Editing a minibinder against a Legionella HIT family hydrolase

The target was a diadenosine tetraphosphate (Ap4A) hydrolase-like protein of the HIT family from Legionella: MFCIDERIQSSCFTLGDWPLSRVLLKNEVQFPWLILVPRKDNIQEIHQLDKDERIQLMEEINQLSRLMTDYFKPDKLNVGALGNIVSQLHVHVVARSTTDCLWPQGIWQPALKTIPYDEEQLSVFIPKLSGLISNAGAVWR

The starting design was a 63-residue minibinder: SEDEEFERMAEQLRIYIENGDDKEVKELMLEMKRKFGGSPRFRKLMAKFWFLRFIYRERREQQ

Co-folded model of the target and the binder:
């Protein structure tokens, strides 16, 4: 039975499902930060997915990257999967700007303190992002 | 004071965002990052304003 690790569940908001992955927004207002969690049991690493699943994951990363580029107009995207704390496979796609608080450092910094979204931001942003995710998923329907 | 300078720059940034003056937005954000970077106040302001850029860009595109 597929289940998202509690630590991802508690730190993120679900935006929708694409063919392979659940798409989530990390509760961190300093960076537009989306996460793809392949809906497969007992997967910790990309190579544990079969070939068609790996291709689908890459297509979903690609589609998310296009959406984030169009919508957030970042200077760069950071794409990665580490898993040293939460071993369940999850791929981060993070919009970065020369104006953000960590530029030019990578996104994974021990000293970074999380700043959550407030309720007003979420009431507007979650519905809008969920709509964008749903519309972007139309390519597979 | 530093608080007065921060608030003045934040208001100017809001105006540039509302007008879609993207170059001026980026330049002022970089200036504010230089002066106030690292503070929670600045980080929250930047998050608020990228959110507003998002909203105002949609309004302009609907025309």
């Amino acid at each position: 039975m597929f289940c998202i690790d509690e630590r991802i569940q508690s730190s993120c908001f679900t935006l929708g499902d694409w063919p392979l992955s659940r798409v989530l927004l990390k509760n961190e207002v300093q960076f537009p930060w989306l996460i793809l969690v392949p809906r497969k049991d007992n997967i910790q690493e990309i190579h544990q997915l079969d070939k068609d699943e790996r291709i689908q994951l890459m297509e979903e990363i690609n589609q998310l990257s296009r959406l984030m580029t169009d919508y957030f107009k970042p200077d760069k995207l950071n794409v990665g999967a580490l898993g040293n704390i939460v071993s369940q496979l999850h791929v981060h796609v993070v919009a970065r700007s020369t104006t953000d608080c960590l530029w030019p450092q990578g996104i994974w910094q021990p000293a970074l303190k999380t700043i959550p979204y407030d309720e007003e931001q979420l009431s507007v942003f979650i519905p809008k992002l969920s709509g964008l995710i749903s519309n972007a998923g139309a390519v597979w329907r | 004071s530093e608080d007065e300078e921060f608030e003045r720059m934040a208001e100017q940034l809001r105006i540039y965002i509302e007008n879609g003056d993207d170059k001026e937005v980026k330049e002022l954000m970089l200036e504010m990052k230089r002066k106030f970077g690292g503070s929670p106040r600045f980080r929250k302001l930047m998050a608020k304003f990228w959110f507003l850029r998002f909203i105002y860009r949609e309004r302009r595109e609907q025309q």

The site combined target helix residues, including Tyr71, Phe72, Phe125 and Lys128, with loops around Val29, Thr99 and Ile115. The binder's second helix lay against the Thr99 loop, while its third crossed the aromatic residues. Every structure and effect on binding described here was computed, and none was measured.

Trial 1 made F42Y, F54V and E58D in the starting design, and predicted binding was improved. Binder Tyr42 hydrogen-bonded to the backbone of target Thr99, whereas phenylalanine, lacking a hydroxyl, had found no lasting partner. The smaller Val54 still touched target Tyr71 but no longer Lys128, and Asp58 preserved the salt bridge to that lysine. The new hydrogen bond may have helped, though no edit was tested alone. All three entered the working design, the best so far and the basis for further edits.

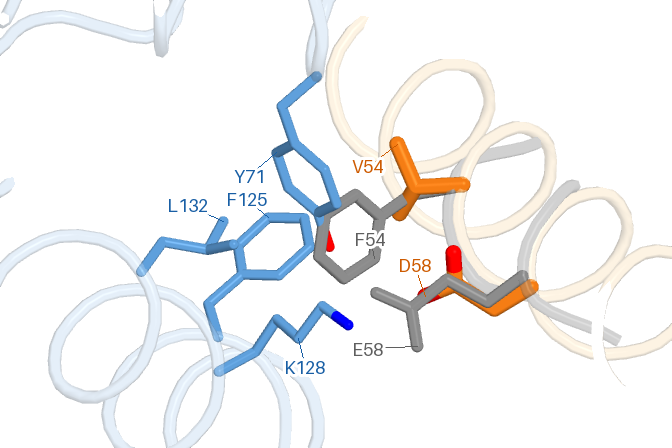
F54V and E58D are shown with old side chains in gray, new ones in orange, and target Tyr71, Phe125 and Lys128 in blue. Each close-up shows one of several predicted models, with close polar atoms joined by dashes; the text counts only contacts that most of the models share.

Trial 2, K26E and K33V, gave a better predicted binder. Binder position 26 lost its salt bridge to target Asp75. Val33 stayed against target Thr99 but gave up the lysine's hydrogen bonds to the backbone of Thr98, Asp100 and Trp103. Elsewhere, binder Asp58 gained packing and a hydrogen bond with target Tyr71, while Ala47 left target Val29. Exposed, flexible lysines pay a price to shed water and hold still, so their bonds may have been worth little. Both edits were kept.

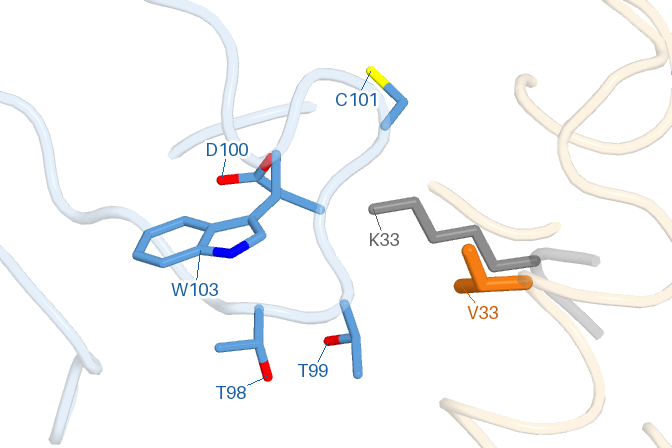
K33V is shown beside target Thr98, Thr99, Asp100 and Trp103.

With L30R and V33R in trial 3, predicted binding was reduced. Binder Leu30 and Val33 had both rested on target Thr99. Arg30 only grazed the loop, and Arg33 instead met target Trp103, hydrogen-bonding to its backbone. Binder Lys44 also lost target Ile115. The new bond apparently did not repay the lost packing, and the working design stayed as it was.

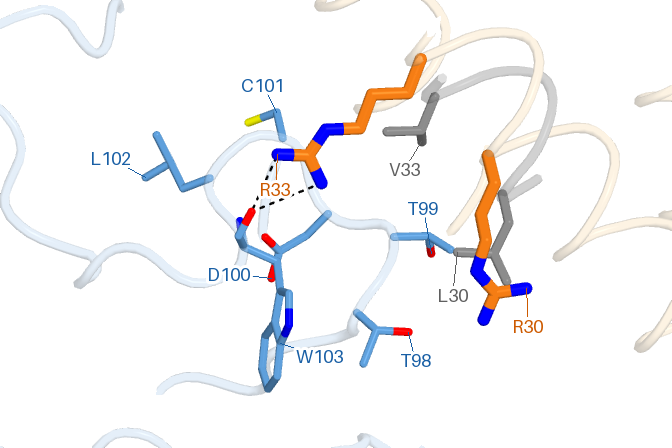
L30R and V33R are shown along the target stretch from Thr98 to Trp103.

Trial 4 introduced L30Q and F51L and was superior by the score. Binder Gln30 kept leucine's contact with target Thr99, and its amide added a hydrogen bond to Thr98, a plausible match for this polar loop. Leu51 touched the same target residues as phenylalanine had, Tyr117, Gln121 and Phe125, and binder Lys48 settled against target Val29. Either edit could have supplied the gain, and both were carried forward.

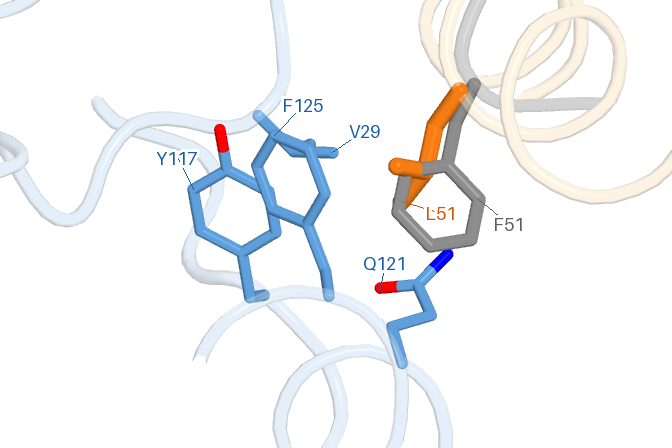
F51L is shown among target Val29, Tyr117, Gln121 and Phe125.

In trial 5, A47P and L51F made the design far less likely to bind, by the model. Binder Pro47 touched target Val29 as well as Gln30, but the restored Phe51 missed target Tyr117. Binder Lys44 and Lys48 came away from target Ile115 and Val29. Proline lacks the backbone hydrogen that a helix needs, so distortion of the third helix was a likely contributor. Neither edit was kept.

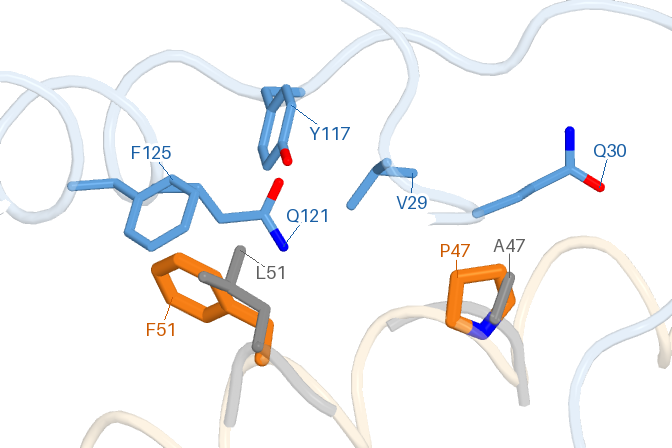
A47P and L51F are shown with target Val29, Gln30, Tyr117 and Phe125.

Trial 6 combined K44R, A47L and I55Y, yielding a much poorer predicted binder. In the working design, Lys44 touched target Ile115, Ala47 touched target Gln30, and Ile55 had no regular partner. The variant could not be placed reliably on the target, so there were no new contacts to interpret. Crowding by leucine at position 47 was one possible cause. The edits were dropped.

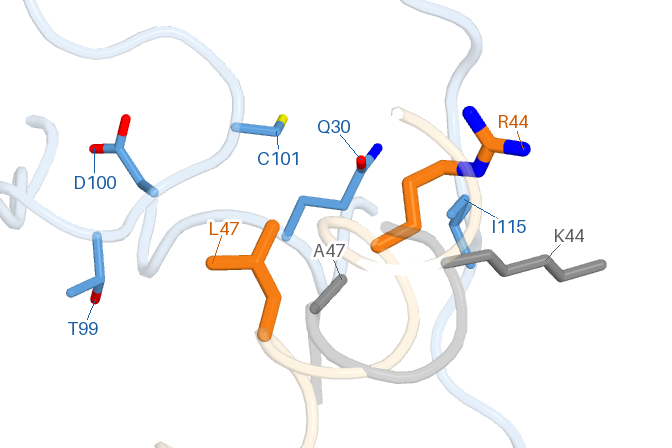
A47L and K44R are shown near target Gln30, Thr99 and Ile115.

Trial 7 tested V33S, I55L and D58A, and predicted binding was greatly reduced. Binder Ser33 still met target Thr99, and Leu55 newly reached target Val124 and Phe125. Ala58, however, lost aspartate's hydrogen bond to target Tyr71 and scarcely reached that ring or Lys128. Losing an acid beside a tyrosine hydroxyl and a lysine may have outweighed the added packing, although serine's weak helix preference could also have mattered. The working design stood.

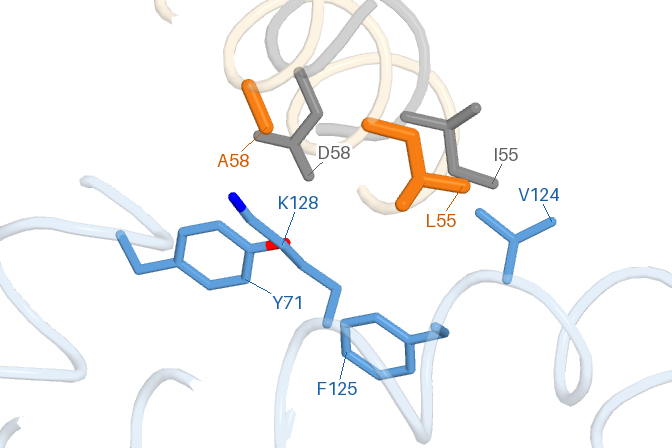
D58A and I55L are shown with target Tyr71, Val124, Phe125 and Lys128.

M29Q and A47V, in trial 8, were inferior by the score. Binder Met29 had lain against target Thr99, which the more polar Gln29 only brushed. Val47 kept alanine's contact with target Gln30, but valine branches close to the backbone and suits helices less well. Either effect could have explained the decline, and neither edit was adopted.

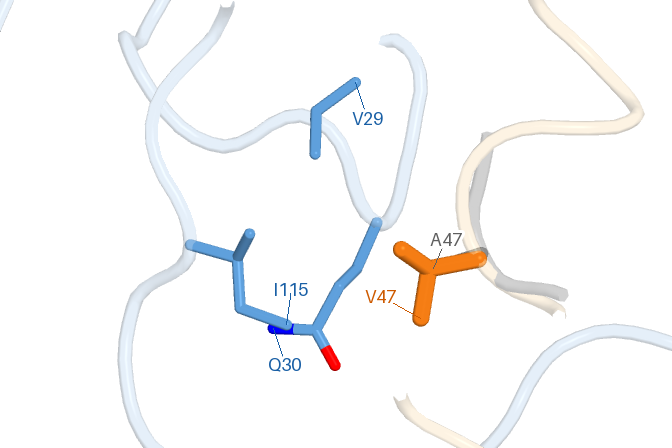
A47V is shown beside target Val29, Gln30 and Ile115.

Trial 9 made W50Q and R57D, and the result was a far poorer predicted binder. Binder Trp50 had nestled among target Val29, Phe31, Pro32, Phe72, Tyr117 and Phe125 while hydrogen-bonding to the Val29 backbone. Gln50 exchanged all this for a hydrogen bond to the target's Thr99 backbone. Asp57 removed a positive charge near target Lys73, but also lost arginine's packing and backbone hydrogen bond at Tyr71. Taking the large indole ring out of a hydrophobic pocket was probably the main cost, though the paired edits left that unproven. Both were discarded.

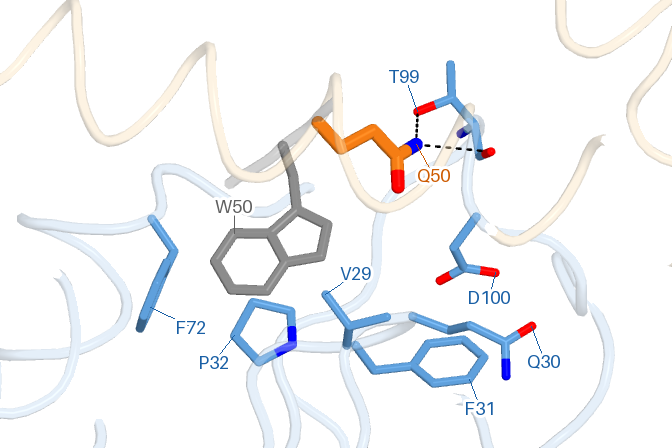
W50Q is shown with target Val29, Phe31, Pro32, Phe72 and Thr99.

In trial 10, V33S and D58Y sharply reduced predicted binding. Binder Val33 had touched target Thr99, and Asp58 had met target Tyr71 and Lys128, but the variant had no dependable bound arrangement to compare. Like trial 7, it both introduced Ser33 and removed Asp58, so the two effects could not be separated. It was set aside.

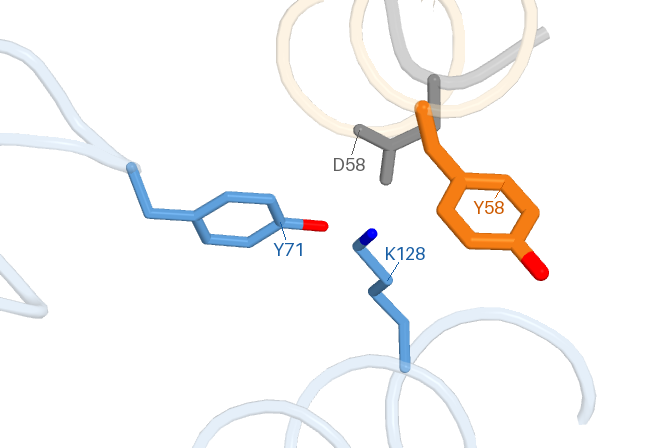
D58Y is shown next to target Tyr71 and Lys128.

Trial 11, with Q30M, R43D and K44N, was far inferior by the score. Binder Met30 stayed on target Thr99 without glutamine's hydrogen bond to Thr98. Asp43 pressed on target Cys101, which arginine had only skimmed, and the short Asn44 nearly lost target Ile115. The missing bond and weaker hydrophobic contact were plausible costs, as was the charge reversal at position 43. None of the edits was retained.

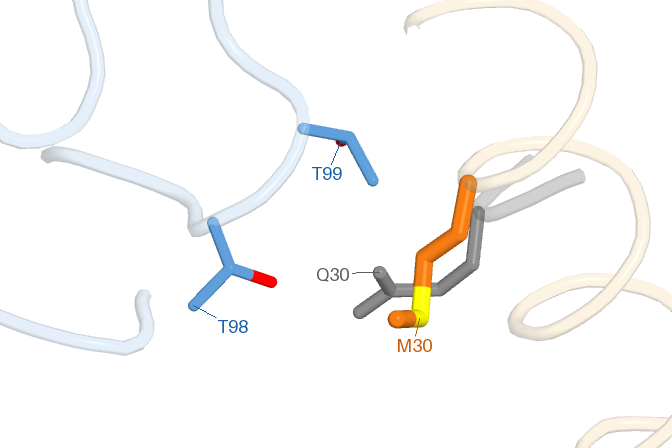
Q30M is shown beside target Thr98 and Thr99.

After V33L and V54M in trial 12, the design was much less likely to bind, by the model. Binder Leu33 touched target Thr99 as valine had, and Met54 kept target Tyr71 while adding Phe72. These contacts did not explain the drop, though the larger side chains may have fitted poorly. The working design kept both valines.

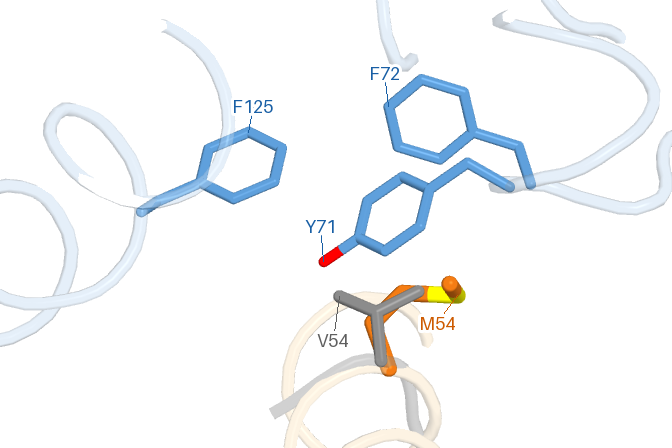
V54M is shown with target Tyr71, Phe72 and Phe125.

Trial 13 brought in P40E and K44E, and predicted binding was improved. Binder position 40 had no persistent target contact before or after, and Glu44 lay against target Ile115 as lysine had. The contacts at these positions therefore offered no explanation. Replacing a helix proline or making the binder more negative might have helped indirectly. Both edits joined the working design.

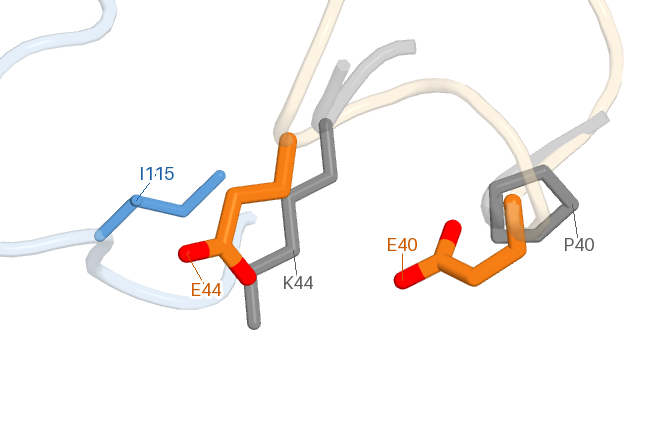
K44E and P40E are shown with target Ile115.

Trial 14 paired R43D with V54M and produced a much poorer predicted binder. In the updated working design, Arg43 hydrogen-bonded to target Gln30 and the Lys113 backbone and leaned on Ile115. The short Asp43 lost these contacts and merely grazed target Cys101, while Met54 again added target Phe72. Each edit had appeared in an earlier large decline, which cast suspicion on both without isolating either. Both were left out.

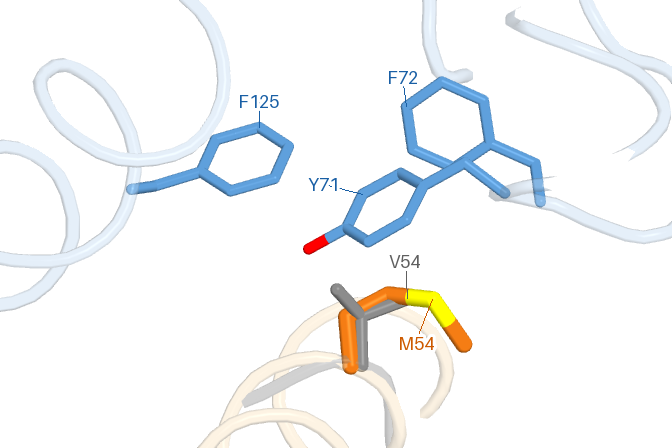
V54M is shown near target Tyr71, Phe72 and Phe125.

For E44Y and L51N in trial 15, predicted binding was greatly reduced. Binder Tyr44 still touched target Ile115, but Asn51 retained only Phe125 from leucine's target partners. Binder Lys48 lost target Val29 and a salt bridge to Asp118, and the Trp50 hydrogen bond moved from the target's Val29 backbone to that of Phe72. A small polar residue on this largely aromatic surface may have unsettled its neighbors. The edits were not kept.

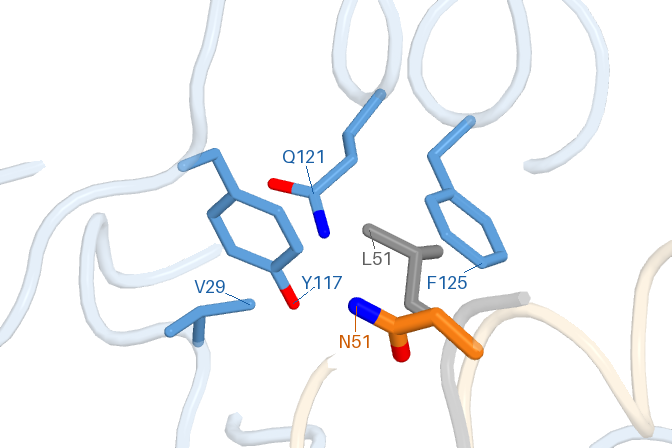
L51N is shown among target Val29, Tyr117, Gln121 and Phe125.

Trial 16 tried R43Y and D58V, which proved far inferior by the score. The edits removed the arginine that bonded to target Gln30 and Lys113 and the aspartate that bonded to target Tyr71. No trustworthy placement emerged, so the loss of polar anchors toward both ends of the third helix remained only a possible explanation. The working design was unchanged.

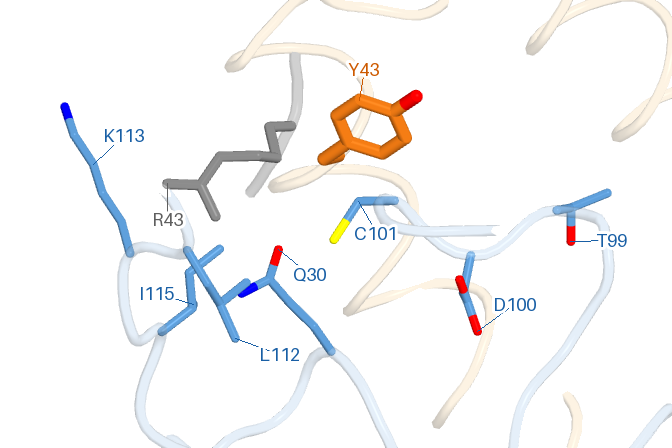
R43Y is shown with target Gln30, Cys101, Lys113 and Ile115.

The best design overall came from trial 13 and carried K26E, L30Q, K33V, P40E, F42Y, K44E, F51L, F54V and E58D. It was a far better predicted binder than the start, with a confidently modelled interface: SEDEEFERMAEQLRIYIENGDDKEVEELMQEMVRKFGGSERYRELMAKFWLLRVIYRDRREQQ

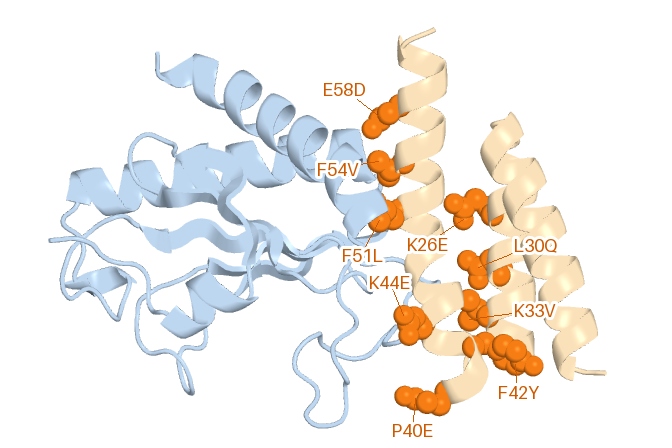
The whole final complex is shown with the target in pale blue, the binder in pale orange, and side chains that differ from the start as orange spheres.

Because edits always came in groups, the preferences at single positions were inferences. At the center, the predictions favored binder Trp50 in the hydrophobic pocket around target Phe31, Phe72 and Phe125, with nonpolar Leu51 beside it and compact Ala47 and Val54 nearby. Around that core they favored polar side chains that reached specific target partners: Arg43 for Gln30 and the Lys113 backbone, Lys48 for Asp118, and Arg57 and Asp58 for Tyr71. Binder Glu44 was long enough to lie against target Ile115, while binder Met29, Gln30 and Val33 covered target Thr99, with the glutamine bonding to Thr98.

The predictions disfavored designs with arginines at binder positions 30 and 33, proline or larger residues at 47, smaller polar residues at 50 or 51, methionine at 54, or the loss of Arg43 or Asp58. Extra contacts alone did not ensure better predicted binding, and the favored designs kept both the hydrophobic center and its flanking polar anchors.